Scientist: The target is an anti-sigma factor antagonist, or possibly one domain of it: MSLTKSISADAATLTIHIKGKFDFNLVQSFRQAYAQIDKSITKVIIDLRETDYMDSSALGMLLNMQKSIDTQVNKFEISNCQPQLKKILQISRFDKKFDIN

The starting binder is a nanobody, numbered sequentially along its chain: QVQLQESGGGLVQAGSSLRLACAATGSIDENTALGWYRQAPGKQRGMVAIISYDGDAAYADSVKGRFTISRDNAKNTVYLQMNSLKPEDTATYYCHAIRVILDDDEADLFQYWGQGTQVTVSS

The two are predicted to dock like this:
């Protein structure tokens, strides 16, 4: 599966795992991952450990998520990305709203 | 609004070099990254390189070490120097601009595309 999700033991963190290409083909799955999050969720992590490609459509999807749930979620993180993907995020100034680890 | 116009494409033999240029008109600021995408027939459009206003660049693995992106902010122009060209580099190359505004109260993304310039690399 190219997109999966998990909830932390304390129920406060939603992690979305992306495998392969993070592009427009994931738009429905990505939207559904955060569409009806439990009210206990205050942090979202996008885990890119298995992501080998990202483009401008993925950047738009990240912004749409942030705008959709920012009244409840106060910490957004992008984690485990390959160095080239990390540069794309930094070049696009996503570190202003997302902690990039 | 931003308008993008590519130039410099052509037909070359494998091992040759080409330099693409893209002139941007309109509002380019420090939040605007410029870049190049390419699309071969029957394939999805893929990122080739992106460069920040300050000159920080990222490349697709397939072109790393062979292609160099640069920008001239005074001329609002982005360049792609393509060395050691291979037949698999054959594609339409598109200039791309992405402007991301991230404030406490606002998160906006704007993107713009050129019409493309053809690069064909024969063996």
């Amino acid at each position: 599966m190219s997109l999966t999700k998990s909830i932390s033991a304390d129920a406060a963190t939603l992690t979305i795992h992306i495998k392969g290409k993070f592009d427009f083909n994931l738009v429905q799955s990505f939207r559904q991952a955060y569409a009806q999050i439990d009210k206990s969720i205050t942090k979202v992590i996008i885990d890119l450990r298995e992501t080998d490609y990202m483009d401008s459509s993925a950047l738009g999807m990240l912004l749409n998520m942030q705008k959709s749930i920012d009244t409840q979620v106060n910490k957004f993180e992008i984690s485990n990305c390959q160095p080239q993907l990390k540069k794309i995020l930094q070049i696009s100034r996503f570190d202003k709203k997302f902690d990039i680890n | 609004q931003v308008q993008l116009q590519e130039s410099g494409g052509g037909l070359v033999q494998a091992g040759s070099s080409l330099r693409l240029a893209c002139a941007a008109t309109g509002s380019i600021d420090e939040n605007t990254a410029l870049g190049w995408y390419r699309q071969a027939p029957g394939k999805q459009r893929g990122m080739v390189a992106i460069i920040s206003y300050d000159g920080d660049a990222a490349y697709a693995d397939s072109v790393k070490g062979r292609f160099t992106i640069s920008r001239d902010n005074a001329k609002n122009t982005v360049y792609l120097q393509m060395n050691s060209l291979k037949p698999e580099d054959t594609a339409t190359y598109y200039c791309h601009a992405i402007r991301v505004i991230l404030d406490d109260d606002e998160a906006d993304l704007f993107q713009y595309w050129g019409q493309g310039t053809q690069v064909t690399v024969s063996s």

Where do they meet?

Colleague: On a mostly helical surface of the target, where Leu59, Leu63, Ile88, Ile91 and Phe94 offer hydrophobic contacts and Lys67, Lys87, Arg93, Lys96 and Lys97 supply positive charge. The binder's CDR2 lies by Lys87 and Ile91, while its CDR3 stretches from the target's Ser56 to Lys97. All structures and effects on binding here are computer predictions, not measurements.

Scientist: What does Ala57→Glu do in the binder's CDR2?

Colleague: Predicted binding is essentially unchanged. Alanine only grazes the target's Lys87 and Ile91, and glutamate does the same, forming no salt bridge with the lysine. The starting design remains the current lead.

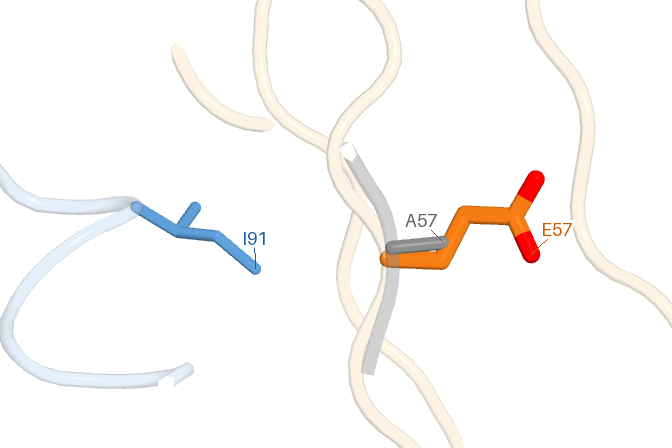
Ala57→Glu near the target's Ile91, with the old side chain gray, the new one orange and target residues blue. In every panel, a dashed line is a polar contact in that particular model; the text follows the consensus of the predictions, so the two can differ.

Scientist: And Asp56→Gly, next door?

Colleague: That is predicted to diminish binding. The binder's Asp56 rests against the target's Ile91, whereas the glycine variant cannot be placed reliably on the target. Glycine may make the loop too flexible, though that is an inference. We keep aspartate.

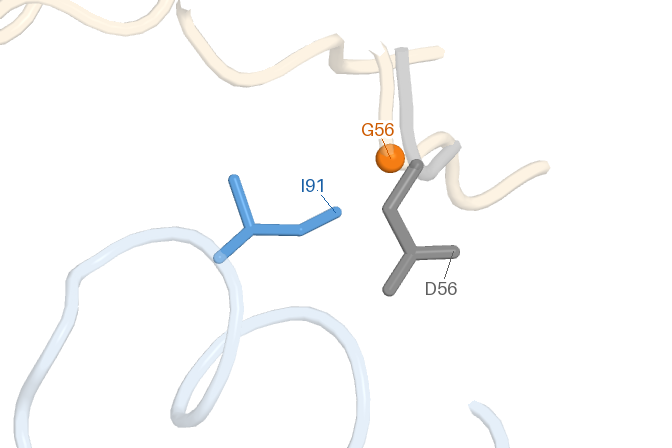
Asp56→Gly beside the target's Ile91.

Scientist: What about Asp56→Ser?

Colleague: The modelled interaction stays about as strong, and the current lead stands. Serine hardly reaches the target's Ile91, so neither aspartate's charge nor its close contact seems essential. That fits the idea that glycine's problem lies in the backbone.

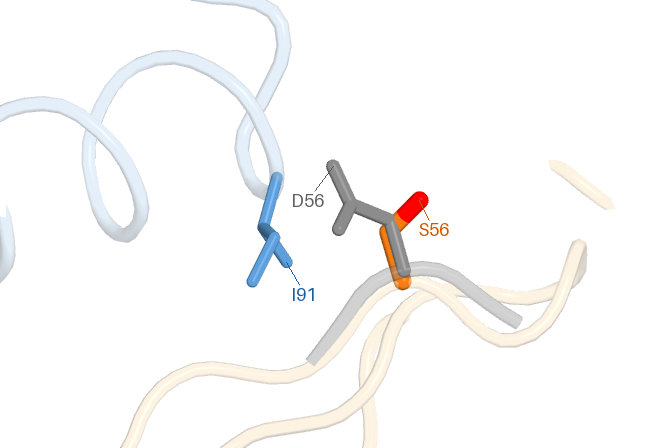
Asp56→Ser beside the target's Ile91.

Scientist: In CDR3, how do Asp103→Gly and Ala107→Asp fare together?

Colleague: Predicted binding is reduced, so neither is kept. Asp103 makes a backbone hydrogen bond to the target's Lys97, while glycine has no lasting contact. Ala107 lies against the target's Lys67 and hydrogen-bonds to it through the backbone; aspartate forms a salt bridge with Lys97 instead. The new ion pair may not repay those losses, but the two effects cannot be separated.

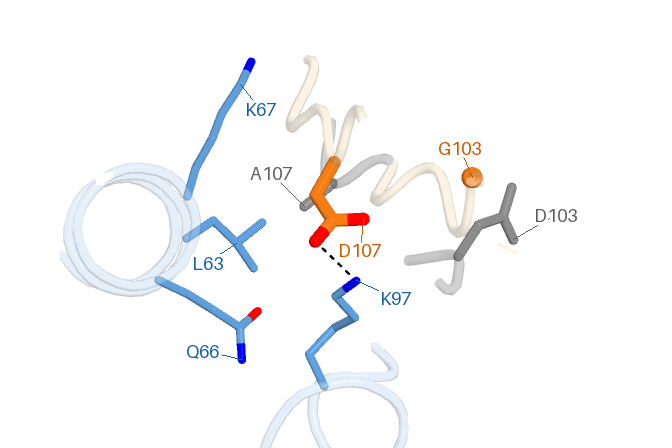
Ala107→Asp and Asp103→Gly with the target's Leu63, Gln66, Lys67 and Lys97.

Scientist: Suppose the only substitution is Asp103→Glu.

Colleague: Predicted binding holds level. Glutamate preserves the backbone hydrogen bond to the target's Lys97 and, being longer, adds a salt bridge to Lys96. The binder's Ala107 also meets the target's Leu63. Exposed salt bridges often gain little over contact with water, which might explain the flat result. Asp103 stays.

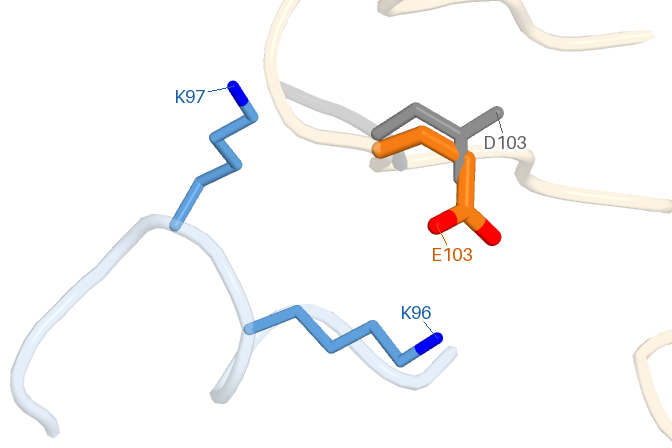
Asp103→Glu with the target's Lys96 and Lys97.

Scientist: How about Ile50→Ser in CDR2 with Val100→Tyr in CDR3?

Colleague: The modelled interaction gets much weaker, and the pair is dropped. In the current lead, Ile50 sits against the target's Ile91 and Val100 against its Phe94. The variant has no dependable bound arrangement. Serine removes hydrophobic surface and tyrosine may be too bulky; either or both could be responsible.

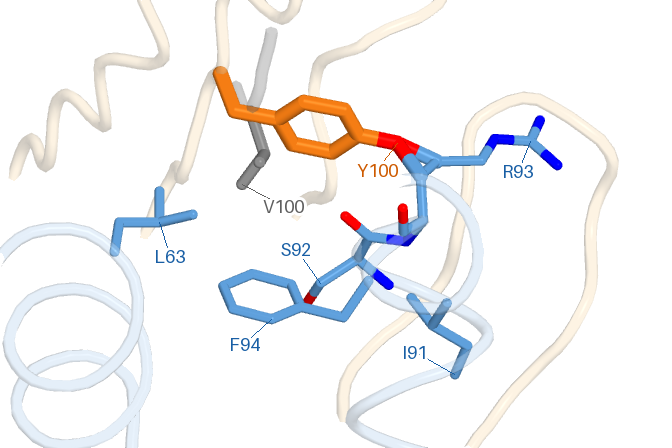
Val100→Tyr with the target's Leu63, Ile91, Ser92, Arg93 and Phe94.

Scientist: What happens with Asp104→Glu in CDR3?

Colleague: There is no real change in predicted binding. Aspartate makes a backbone hydrogen bond to the target's Lys97, and glutamate has no consistent contact, so that bond appears dispensable. The current lead is retained.

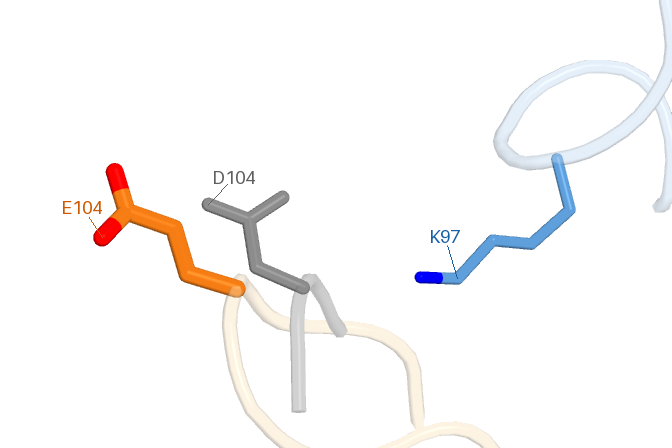
Asp104→Glu near the target's Lys97.

Scientist: And Glu30→Leu in CDR1, combined with Asp103→Leu?

Colleague: Together they are predicted to diminish binding sharply, so both are discarded. The original residues make backbone hydrogen bonds, Glu30 to the target's Arg93 and Asp103 to its Lys97. With the leucines, the binder's placement becomes uncertain. Replacing acidic side chains with greasy ones beside a positive surface plausibly hurts, although neither substitution is isolated.

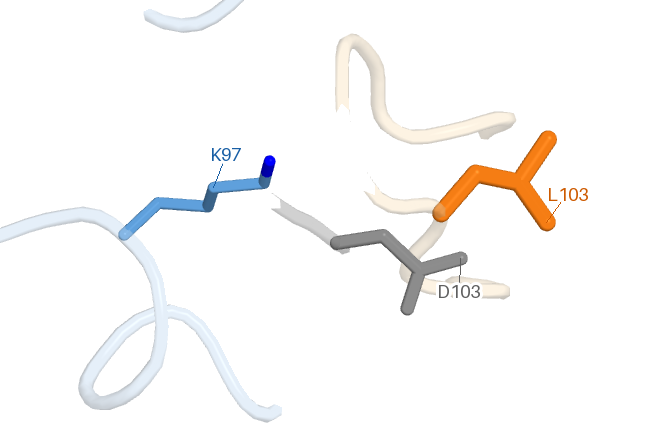
Asp103→Leu near the target's Lys97.

Scientist: What does Ala33→Leu do in CDR1?

Colleague: Predicted binding is improved. Alanine just brushes the target's Ile91, while leucine extends far enough to rest on Ser92. The binder's Ile50 also gains contact with the target's Ile88, though its Ser52 eases away from Ile91. The larger side chain probably fills spare room at the interface. This variant becomes the current lead.

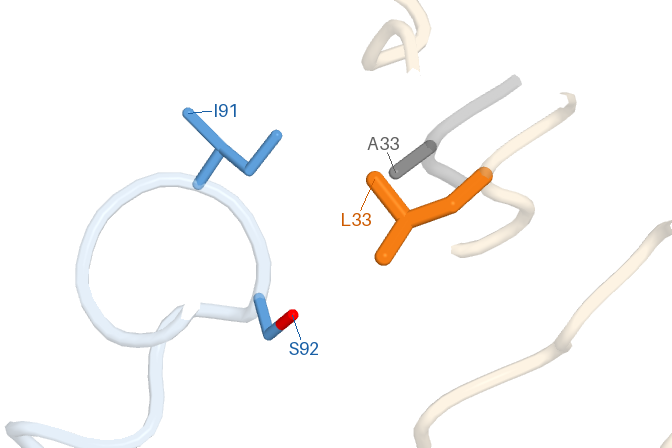
Ala33→Leu with the target's Ile91 and Ser92.

Scientist: With Leu33 in place, what about the adjacent Thr32→Ile?

Colleague: The modelled interaction gets stronger, and Ile32 joins the current lead. Neither threonine nor isoleucine holds a contact with the target, so direct contacts don't explain it. Elsewhere, the binder's Asn31 gains a hydrogen bond to the target's Arg93, its Leu109 meets Gly60, and its Ile50 loses touch with Ile88. A subtle repositioning of CDR1 is possible.

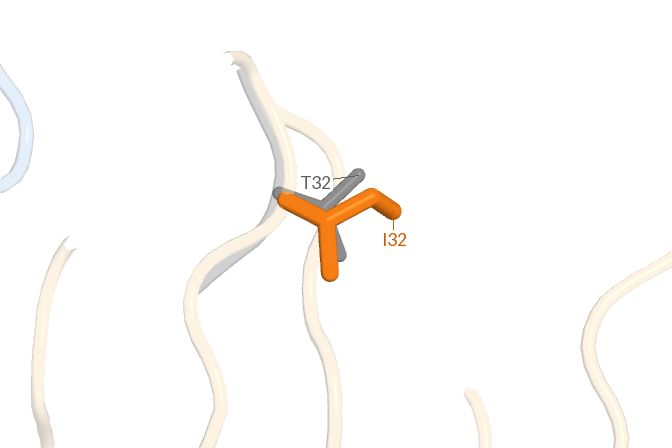
Thr32→Ile, with no target residue near enough to be drawn.

Scientist: How do Ile98→Leu and Phe110→Ile fare, both in CDR3?

Colleague: The pair is predicted to boost binding, and both enter the current lead. Ile98 only skims the target's Ser56 and Leu59 at this stage, whereas leucine settles against Ser56. Position 110 stays off the target with either side chain. The binder's Leu109 trades the target's Gly60 for Leu63 and Phe94, and its Ile50 regains Ile88. Meanwhile, the binder's His96 loses a hydrogen bond to the target's Ser56, and its Asp108 loses a salt bridge to Lys67. Better hydrophobic packing seems to outweigh the polar losses, but neither substitution can take the credit alone.

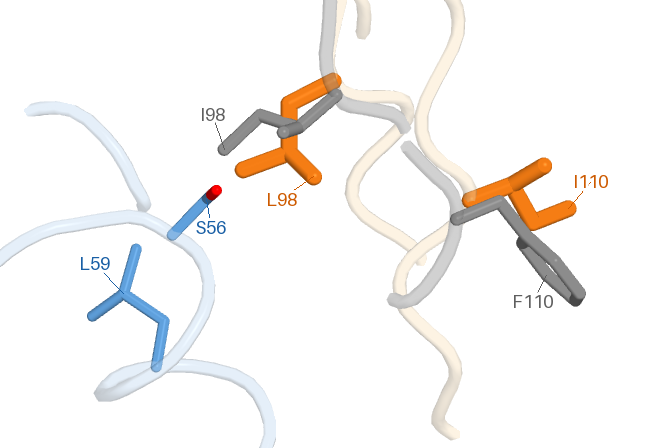
Ile98→Leu and Phe110→Ile with the target's Ser56 and Leu59.

Scientist: What follows from Ala58→Leu in CDR2 with His96→Asn in CDR3?

Colleague: Predicted binding is greatly reduced, and the current lead stands. Ala58 lies against the target's Lys87, while leucine contacts Ile88 instead. His96 lightly touches the target's Ser56, and asparagine loses even that. Distant contacts also go: the binder's Tyr37 no longer leans on the target's Asp55, nor its Asp56 on Ile91, and Ala107 loses its backbone hydrogen bond to Lys67. This suggests a shift of the whole binder, which either substitution could cause.

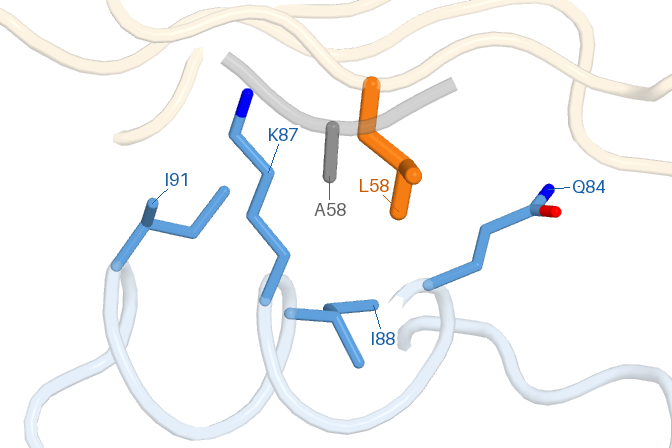
Ala58→Leu with the target's Gln84, Lys87, Ile88 and Ile91.

Scientist: Returning to the binder's position 56, what about Asp56→Glu?

Colleague: The modelled interaction is about the same. Glutamate keeps aspartate's contact with the target's Ile91 and adds a salt bridge to Lys87. As with serine, charge seems to matter little here, and Asp56 stays.

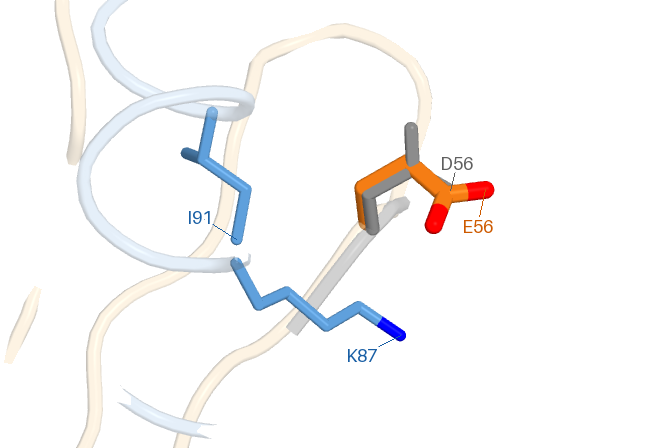
Asp56→Glu with the target's Lys87 and Ile91.

Scientist: And Ser52→Asn, also in CDR2?

Colleague: It leaves predicted binding effectively unchanged, so it is not adopted. Serine has only a glancing contact with the target's Ile91, while asparagine lies against it and hydrogen-bonds to its backbone. The binder's Leu102 also gains contact with the target's Lys97. The cost of taking a polar group out of water may offset these additions.

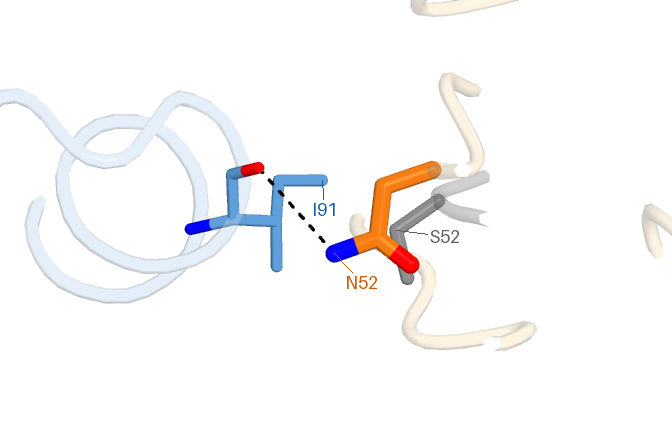
Ser52→Asn beside the target's Ile91.

Scientist: What does Leu109→Gly do in CDR3?

Colleague: The modelled interaction gets far weaker, so Leu109 stays. Leucine nestles among the target's Leu59, Leu63 and Phe94, whereas glycine scarcely reaches Gly60 and Leu63. The binder also loses contacts from Leu33 to the target's Ser92, Ala58 to Lys87, and Asp103 to Lys97. A new salt bridge from the binder's Asp54 to Arg93 and contact from its Leu98 to Leu59 do not compensate. Leu109 probably anchors the loop in this hydrophobic patch.

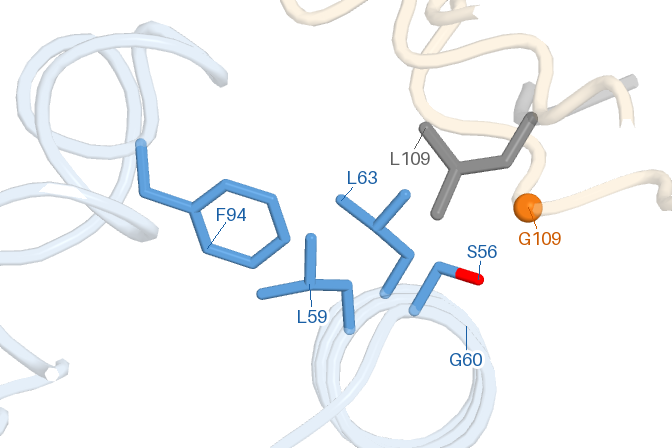
Leu109→Gly with the target's Ser56, Leu59, Gly60, Leu63 and Phe94.

Scientist: How about Ala58→Ser together with Ala107→Val?

Colleague: Predicted binding is heavily reduced, and neither is carried forward. In the current lead, Ala58 touches the target's Lys87, while Ala107 rests on Leu63 and makes a backbone hydrogen bond to Lys67. No trustworthy placement emerges for the variant. Both sites may be snug enough to prefer alanine, but each has only been changed alongside another substitution.

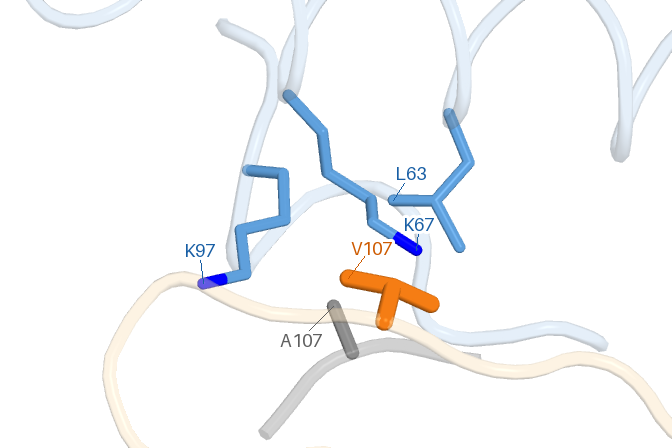
Ala107→Val, overlaid on the earlier design's pose, with the target's Leu63, Lys67 and Lys97.

Scientist: Which design comes out best overall?

Colleague: The one carrying Thr32→Ile, Ala33→Leu, Ile98→Leu and Phe110→Ile. Its predicted binding is greatly improved over the start, and its interface is modelled with confidence. Its sequence is: QVQLQESGGGLVQAGSSLRLACAATGSIDENILLGWYRQAPGKQRGMVAIISYDGDAAYADSVKGRFTISRDNAKNTVYLQMNSLKPEDTATYYCHALRVILDDDEADLIQYWGQGTQVTVSS

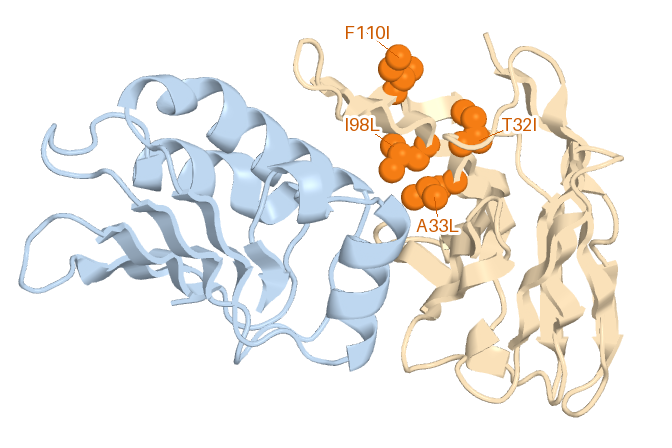
The final complex, with the target pale blue, the binder pale orange and side chains that differ from the start as orange spheres.

Scientist: So what does this target want from a binder?

Colleague: The predictions favor well-fitted aliphatic side chains on two patches. The binder's Leu109 and Leu102 cover the patch formed by the target's Leu59, Leu63 and Phe94, with Leu98 nearby against the target's Ser56. The binder's Leu33 and Ile50 cover the target's Ile88, Ile91 and Ser92. Leu109 and Leu33 have the clearest support, since each is tested alone. Isoleucine is also favored at binder position 32, apparently indirectly.

Polar contacts surround these patches. The binder's Tyr37 and Gln111 hydrogen-bond to the target's Ser56, its Asn31 to Arg93, and its Asp103 and Ala107, through the backbone, to Lys97 and Lys67. Extra salt bridges from binder positions 56 and 103 bring no predicted gain.

The predictions argue against glycine at binder positions 56 and 109. More tentatively, because the evidence comes from paired substitutions, they favor keeping Ile50, His96 and Val100, leaving small alanines at 58 and 107, and avoiding greasy replacements for the acidic residues at 30 and 103.